The binder covers a stretch of β-sheet and its adjoining loops on a Tol-pal system-associated acyl-CoA thioesterase from a Gammaproteobacteria bacterium. On this surface, acidic and basic side chains mingle with nonpolar ones.

Target sequence: MSKVHRCRDLDIFVFVEDTDFQGIVYHANYLKYFERARSSCLKDLDISQSEEIAVGKVFIIKTINIEFVKPAKIEDNLVVSSEIEYSSNARLFFHQQIKRKESDDIICSGKVEVCFYDQNKDKPVAFPKKLLKVFKNE

Starting antibody Fv: VH: QVQLVQSGAEVKKPGSSVKVSCKASGYIFTEDKTHWVRQAPGQGLEWMGWIKAGSGTTQYNEKFKGRVTITADKSTSTAYMELSSLRSEDTAVYYCARQGIRTTYWGQGTTVTVSS VL: DIQMTQSPSSLSASVGDRVTITCKASQNIYKLLAWYQQKPGKAPKSLISSGFNLQSGVPSRFSGSGSGTDFTLTISSLQPEDFATYFCQQQFDTRLTFGQGTKVEIK

Predicted structure:
Amino acid sequence: MSKVHRCRDLDIFVFVEDTDFQGIVYHANYLKYFERARSSCLKDLDISQSEEIAVGKVFIIKTINIEFVKPAKIEDNLVVSSEIEYSSNARLFFHQQIKRKESDDIICSGKVEVCFYDQNKDKPVAFPKKLLKVFKNE
Amino acid sequence: QVQLVQSGAEVKKPGSSVKVSCKASGYIFTEDKTHWVRQAPGQGLEWMGWIKAGSGTTQYNEKFKGRVTITADKSTSTAYMELSSLRSEDTAVYYCARQGIRTTYWGQGTTVTVSS
Amino acid sequence: DIQMTQSPSSLSASVGDRVTITCKASQNIYKLLAWYQQKPGKAPKSLISSGFNLQSGVPSRFSGSGSGTDFTLTISSLQPEDFATYFCQQQFDTRLTFGQGTKVEIK
């Protein structure tokens, strides 16, 4: 049985500011698109990162693996798809992909390892219960 | 938790049709593609087509185009595959599958036996 | 369509053996390839997702490697529960294509 949560897709419009002088999205900006999608997913699950930060707890990216397949360009309409794989109460993987909406071309694909960190205790801690309950089979 | 639950086994006569259902849960059914894949006894996996339930858009393997119809009911989160003009070669296990980000998630399979 | 050619079609092996299965794509699919295990009467089970990431609950004796067109599934020390058929599948295109399968049998 898969312990996976499918996030809602996030639409991205490629603005001039996202591109280099050739009109191609700079590679680092794909990571920003991934981040927006992860943040949107957490918000949809009623998880407030600002509230967690206020009590000294933060989501930490441990690793990112990304494959660049095709470039996106100025004024492309992109879709960021995300799903969360449960590994443990202290480790989650976000599987993320960006496609061009019109052609369904894969632009890039990645895996993001995330943990939850308590800055006051200076150690990893279990994710919020609201997040973990998504993976419990009811 | 993603689940795909298929309808039960069927025994059919040559020349008839079969319609297999696939009820999805644990994800946004309308935004993902639902695929149909079959496996004849002792054979490999053969993609038949997909539907995106939200738009109704489909794509078919040319081998089955004209005989296969894939549909979806958004209100019940159920996809359907209908294969017409059945022949003995169509005896197989038919799977529905959700295309995930990095891998495919499978239903339990539906055995369709075509015999006279 | 992206053709996936898998070899060998079958092999005989003993418990403890190292098993290698190869999969070749007809075009560059980068690392967008998945591996499945299938036992008789069961649906395929995902072993390795795109980017050679082991699925949860899959033993570390399974590993994937390769990129572009040439890919390998390795079982480092075969166990009794590993006798099954293995498939590769490209994740590059929405038109799914699969290797024809490799049956791993007891010697």
């Amino acid at each position: 049985m898969s312990k996976v949560h499918r996030c809602r897709d996030l639409d991205i419009f490629v603005f001039v500011e996202d591109t280099d002088f050739q009109g191609i999205v700079y590679h680092a900006n794909y990571l920003k698109y991934f981040e927006r999608a992860r943040s949107s997913c957490l918000k949809d699950l009623d998880i407030s990162q600002s509230e967690e930060i206020a009590v000294g707890k933060v989501f930490i990216i441990k690793t990112i693996n990304i494959e660049f397949v095709k470039p996106a360009k100025i004024e492309d309409n992109l879709v960021v798809s995300s799903e969360i794989e449960y590994s443990s109460n202290a480790r989650l993987f976000f599987h993320q992909q960006i496609k061009r909406k019109e052609s369904d071309d894969i632009i890039c694909s990645g895996k993001v390892e995330v943990c939850f960190y308590d800055q006051n205790k200076d150690k990893p801690v279990a994710f919020p219960k609201k997040l973990l309950k998504v993976f419990k089979n009811e | 938790q993603v689940q795909l639950v298929q309808s039960g086994a069927e025994v059919k006569k040559p020349g008839s049709s079969v319609k297999v259902s696939c009820k999805a849960s644990g994800y946004i059914f309308t935004e993902d593609k639902t695929h149909w894949v079959r496996q004849a006894p002792g054979q490999g996996l053969e993609w038949m087509g997909w539907i995106k339930a939200g738009s109704g858009t489909t794509q078919y393997n040319e081998k089955f185009k004209g005989r296969v119809t894939i549909t979806a009911d958004k209100s019940t989160s159920t996809a359907y595959m209908e294969l017409s003009s059945l022949r003995s070669e169509d005896t197989a296990v038919y799977y529905c599958a959700r295309q995930g980000i990095r891998t495919t998630y499978w239903g339990q399979g539906t055995t369709v036996t075509v015999s006279s | 369509d992206i053709q996936m050619t898998q070899s060998p079609s079958s092999l005989s092996a003993s418990v403890g053996d190292r098993v290698t299965i190869t999969c070749k794509a007809s075009q560059n699919i980068y690392k967008l390839l998945a591996w499945y295990q299938q036992k008789p009467g069961k649906a395929p089970k995902s072993l390795i997702s795109s980017g050679f990431n082991l699925q949860s609950g899959v033993p570390s004796r399974f590993s994937g490697s390769g990129s572009g067109t040439d890919f390998t599934l390795t079982i480092s020390s075969l166990q009794p529960e590993d006798f099954a058929t293995y498939f590769c599948q490209q994740q590059f295109d929405t038109r799914l294509t699969f290797g024809q399968g490799t049956k791993v049998e007891i010697k």

Antibody residues are marked VH or VL and numbered sequentially along each chain; unmarked residues belong to the target. Every structure and binding verdict here comes from computation, with nothing measured. The starting design is our first lead.

## VH Gly100

Problem: VH Gly100, in CDR-H3, only grazes Glu83. What happens to binding when the antibody carries VH p.Gly100Lys?

Solution: Predicted binding deteriorates, so the current lead stays. Lysine might seem a natural partner for Glu83, but the complex cannot be modelled with confidence. Nearby Arg6 could repel the added positive charge, though that is conjecture.

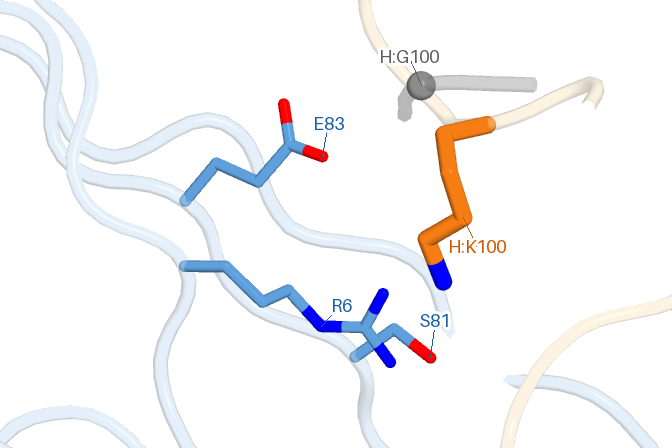
VH p.Gly100Lys beside Arg6, Ser81 and Glu83, with the old side chain gray, the new one orange and target residues blue. Here and below, any dashes link polar atoms that lie close in one sampled model; a bond that most other predictions lack is treated as absent in the text.

## VH Arg98 and VL Tyr30

Problem: VH Arg98 forms a salt bridge with Glu83 and lies near the like-charged Arg6. VL Tyr30 rests on Val69 and hydrogen-bonds to its backbone. Should VH p.Arg98Lys/VL p.Tyr30Ile go into affinity maturation?

Solution: No; the pair is predicted to undermine binding, and no reliable arrangement emerges. Lysine has less reach than arginine, and isoleucine lacks tyrosine's hydroxyl. Either difference could matter, and we cannot separate them.

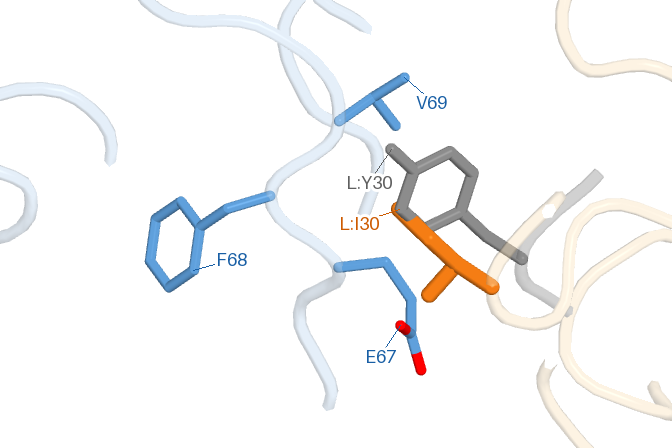
VL p.Tyr30Ile with Glu67, Phe68 and Val69.

## VL Leu32

Problem: VL Leu32, in CDR-L1, leans against Ile106. Should we worry that VL p.Leu32Phe might wreck binding?

Solution: No, it is expected to enhance it, and this variant becomes the current lead. The ring keeps Ile106 and also reaches Val69 and Ser109. Covering more of this largely nonpolar patch seems to outweigh a cost elsewhere: VH Ile101 loses its backbone hydrogen bond to Glu83 and its contact with Gln96.

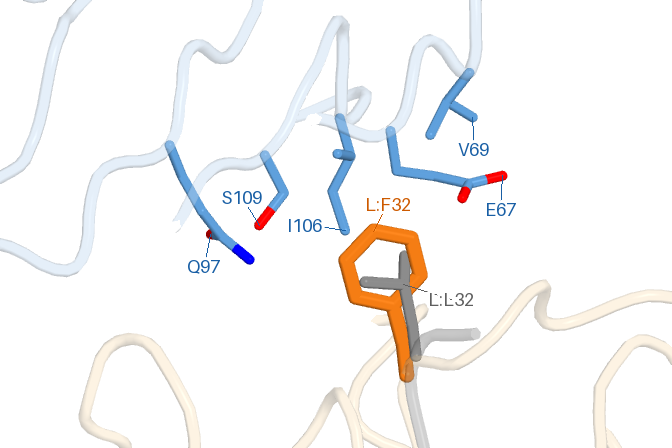
VL p.Leu32Phe among Glu67, Val69, Gln97, Ile106 and Ser109.

## VL Phe32

Problem: VL Phe32 now spans Val69, Ile106 and Ser109. Which direction does binding move with VL p.Phe32Asn?

Solution: Sharply downward in the prediction, so phenylalanine stays. The model finds no trustworthy placement for the antibody. A small polar amide is probably a poor cover for valine and isoleucine, which offer it no side-chain hydrogen bonds.

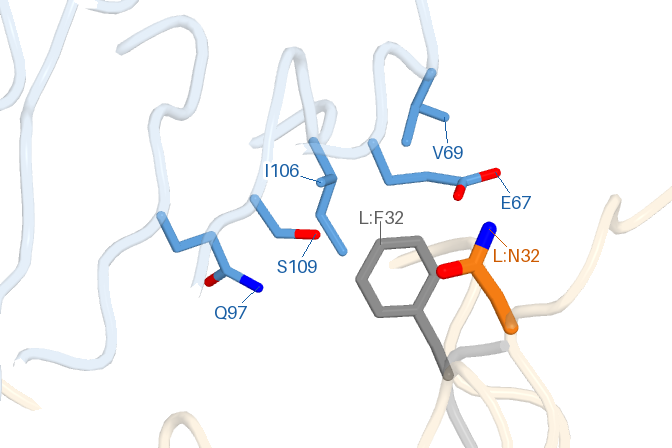
VL p.Phe32Asn among Glu67, Val69, Gln97, Ile106 and Ser109.

## VH Arg102

Problem: In the current lead, VH Arg102 of CDR-H3 lies against His95 and hydrogen-bonds to it. What happens to binding with VH p.Arg102Ile?

Solution: Predicted binding improves greatly, and we carry the edit forward. Isoleucine nestles against Val4, Glu83, Glu85 and His95. Its backbone hydrogen-bonds to Glu83, and VH Ile101 regains its own such bond. A compact branched side chain apparently lets the loop sit snugly on the sheet. Even glutamates offer carbon atoms to pack against, so an acidic patch need not call for a basic partner.

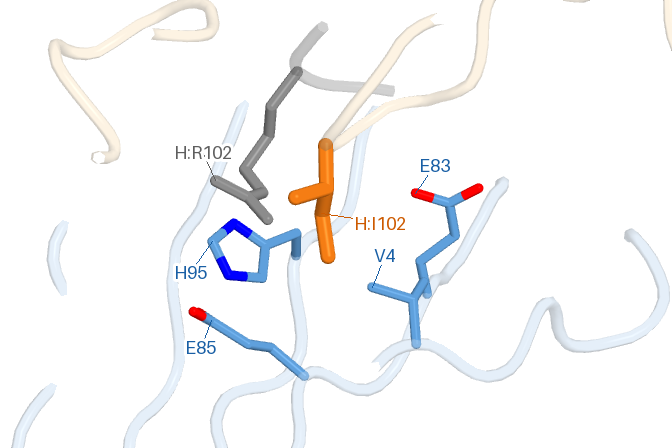
VH p.Arg102Ile with Val4, Glu83, Glu85 and His95.

## VL Phe92

Problem: VL Phe92, in CDR-L3, touches Val69. Should VL p.Phe92Tyr go into affinity maturation?

Solution: It is optional; predicted binding is essentially unaffected, and the current lead keeps phenylalanine. Tyrosine meets Val69 too, while its hydroxyl finds no partner on the target. The shared ring presumably does the work.

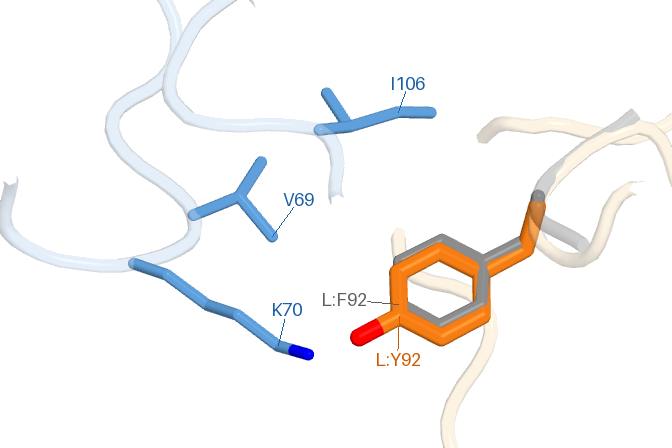
VL p.Phe92Tyr near Val69, Lys70 and Ile106.

## VL Asn53

Problem: VL Asn53, in CDR-L2, hydrogen-bonds to Lys111. Is there reason to fear that VL p.Asn53Asp will harm binding?

Solution: No, it leaves modelled binding about where it was, and the edit is not adopted. Aspartate turns the hydrogen bond into a salt bridge with Lys111. The attraction may do little more than repay the cost of drawing water away from the charges.

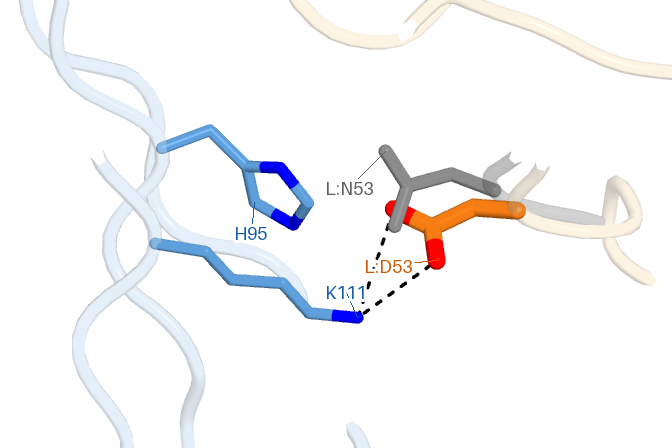
VL p.Asn53Asp with His95 and Lys111.

## VH Gly100 and VL Asn53

Problem: VH Gly100 still barely reaches Glu83, and VL Asn53 still bonds to Lys111. Which direction does binding move with VH p.Gly100Glu/VL p.Asn53Phe?

Solution: Upward, by prediction, and both edits enter the current lead. VL Phe53 settles on Glu85 and His95, while VH Glu100 sits close to the like-charged Glu83. Elsewhere, VH Lys52 gains a hydrogen bond to the Lys101 backbone, and VH Ile101 trades Ser82 for Gln96. VH Asp32 loses its salt bridge with Arg6 and approaches Asp104, and VH Arg98 loses its bridge with Glu83.

The new aromatic packing is a plausible source of the gain, but neither edit is tested alone, so the credit belongs to the pair.

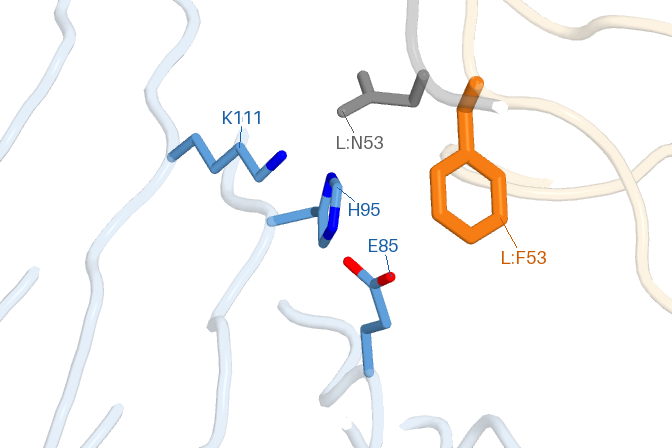
VL p.Asn53Phe with Glu85, His95 and Lys111.

## VH Glu31

Problem: VH Glu31, in CDR-H1, now presses against Asp9 and hydrogen-bonds to its backbone, although both are negative. What happens to binding with VH p.Glu31Asn?

Solution: Computed binding deteriorates, and glutamate stays. The shorter asparagine only brushes Asp9. VH Glu100 gains a salt bridge with Arg6 and VH Ile101 touches Ser82, but these do not compensate. Reaching the backbone seems to be worth more than relieving the repulsion.

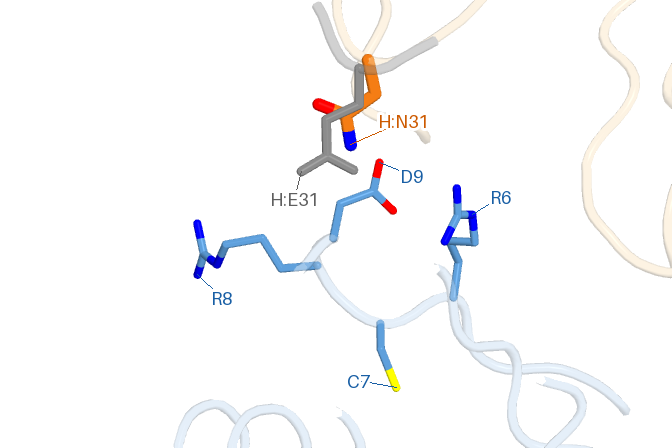
VH p.Glu31Asn beside Arg6, Cys7, Arg8 and Asp9.

## VH Thr57

Problem: VH Thr57, in CDR-H2, has no lasting contact with the target. Should VH p.Thr57Lys go into affinity maturation?

Solution: It is optional; binding is predicted to stay level, so the current lead stands. The lysine hydrogen-bonds to the Glu102 backbone, but VH Lys52 lets go of the Lys101 backbone. One grip on this loop appears simply to replace another.

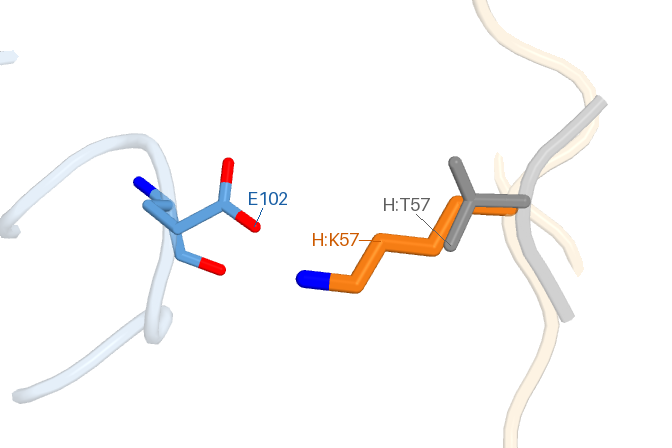
VH p.Thr57Lys with Glu102.

## VL Phe92 again

Problem: VL Phe92 still rests on Val69, and the current lead now includes VH Glu100 and VL Phe53. Should we worry about VL p.Phe92Tyr in this setting?

Solution: No, it is expected to leave binding much as it is, and we retain phenylalanine. Tyrosine again contacts Val69, which suggests that either ring serves.

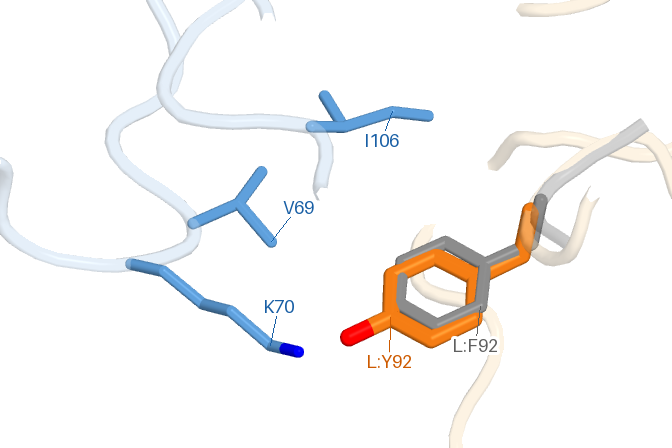
VL p.Phe92Tyr near Val69, Lys70 and Ile106.

## VL Phe32 again

Problem: VL Phe32 continues to cover Val69, Ile106 and Ser109. Which direction does binding move with VL p.Phe32Trp?

Solution: Downward in the model, so the edit is dropped. Tryptophan holds Ile106 and Ser109 but loses Val69. Meanwhile VL Phe53 shifts from Glu85 to Lys111, and VH Ile101 picks up Ser82. The larger ring probably fits less well and nudges the interface. Of the residues tried here, phenylalanine seems to match the patch in both size and chemistry.

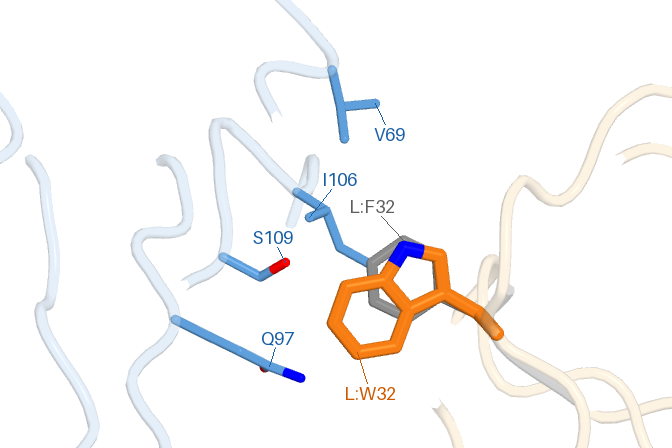
VL p.Phe32Trp among Val69, Gln97, Ile106 and Ser109.

## VH Lys52

Problem: VH Lys52, in CDR-H2, hydrogen-bonds to the Lys101 backbone and forms a salt bridge with Asp104. What happens to binding with VH p.Lys52Asp?

Solution: Predicted binding deteriorates, and lysine remains. Aspartate makes no stable contact; it is likely too short, and its charge is ill suited to Asp104. Like-charge encounters of VH Asp32 with Asp104 and VH Lys33 with Lys99 also disappear, without rescuing the variant.

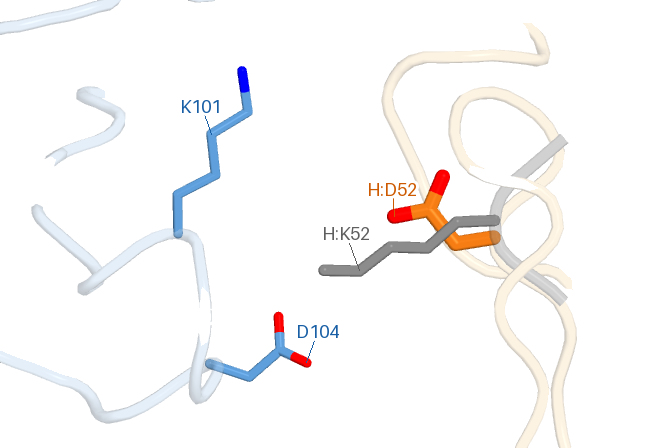
VH p.Lys52Asp with Lys101 and Asp104.

## VH Lys33 and VL Tyr30

Problem: VH Lys33 forms a salt bridge with Asp104 and lies near Lys99, while VL Tyr30 now sits against Glu67 and Val69. Should VH p.Lys33Arg/VL p.Tyr30Ile go into affinity maturation?

Solution: No; the pair is predicted to undermine binding severely, and the current lead holds. Locally, little seems amiss: VH Arg33 keeps the bridge and packs against Asp104, and VL Ile30 keeps Glu67 and Val69. VH Asp32 and VH Glu100 even gain salt bridges with Arg6.

However, VH Glu31 and VH Lys52 lose their hydrogen bonds to the target backbone, which may explain part of the drop. VL p.Tyr30Ile features in both unfavorable pairs, making it a suspect, but it is never isolated.

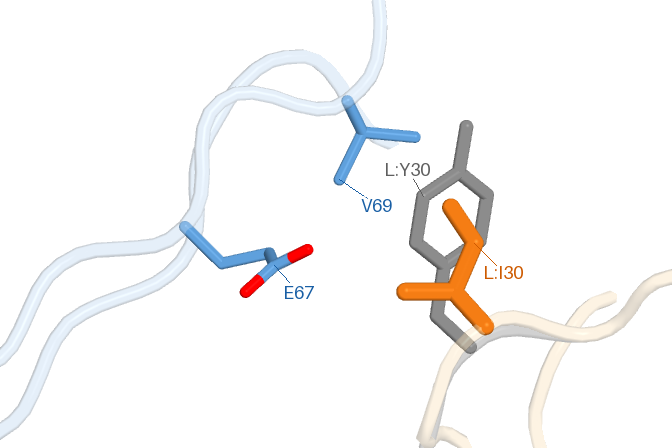
VL p.Tyr30Ile with Glu67 and Val69.

## What this target wants

The best design overall carries VH p.Gly100Glu/p.Arg102Ile and VL p.Leu32Phe/p.Asn53Phe. It is predicted to bind far better than the start, through a confidently modelled interface.

Final sequence: VH: QVQLVQSGAEVKKPGSSVKVSCKASGYIFTEDKTHWVRQAPGQGLEWMGWIKAGSGTTQYNEKFKGRVTITADKSTSTAYMELSSLRSEDTAVYYCARQEIITTYWGQGTTVTVSS VL: DIQMTQSPSSLSASVGDRVTITCKASQNIYKFLAWYQQKPGKAPKSLISSGFFLQSGVPSRFSGSGSGTDFTLTISSLQPEDFATYFCQQQFDTRLTFGQGTKVEIK

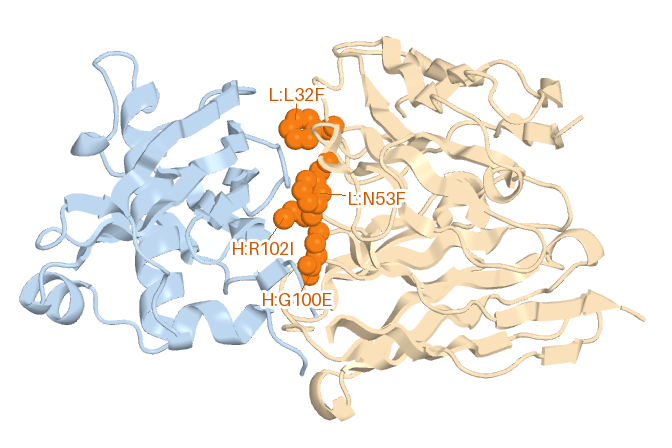
The final complex, with the target pale blue, the binder pale orange and side chains that differ from the start as orange spheres.

The predictions favor close nonpolar packing on the sheet. VH Ile101 and VH Ile102 cover the area around Glu83 and His95, with their backbones bonded to Glu83. VL Phe32 fits the patch of Val69, Ile106 and Ser109, flanked by VL Tyr30 and either phenylalanine or tyrosine at VL 92. VL Phe53, over Glu85 and His95, is supported only in company with VH Glu100.

At the loops, the predictions favor long polar side chains that reach the target backbone: VH Glu31 for Asp9, and VH Lys52 for Lys101 and the charge of Asp104.

They argue against a small polar or oversized residue at VL 32, lysine at VH 100, a return to arginine at VH 102, and shorter side chains at VH 31 or VH 52. They also disfavor VL Ile30 combined with either VH Lys98 or VH Arg33. Added salt bridges alone are a poor guide to predicted binding on this surface, where good fit and backbone hydrogen bonds appear to count for more.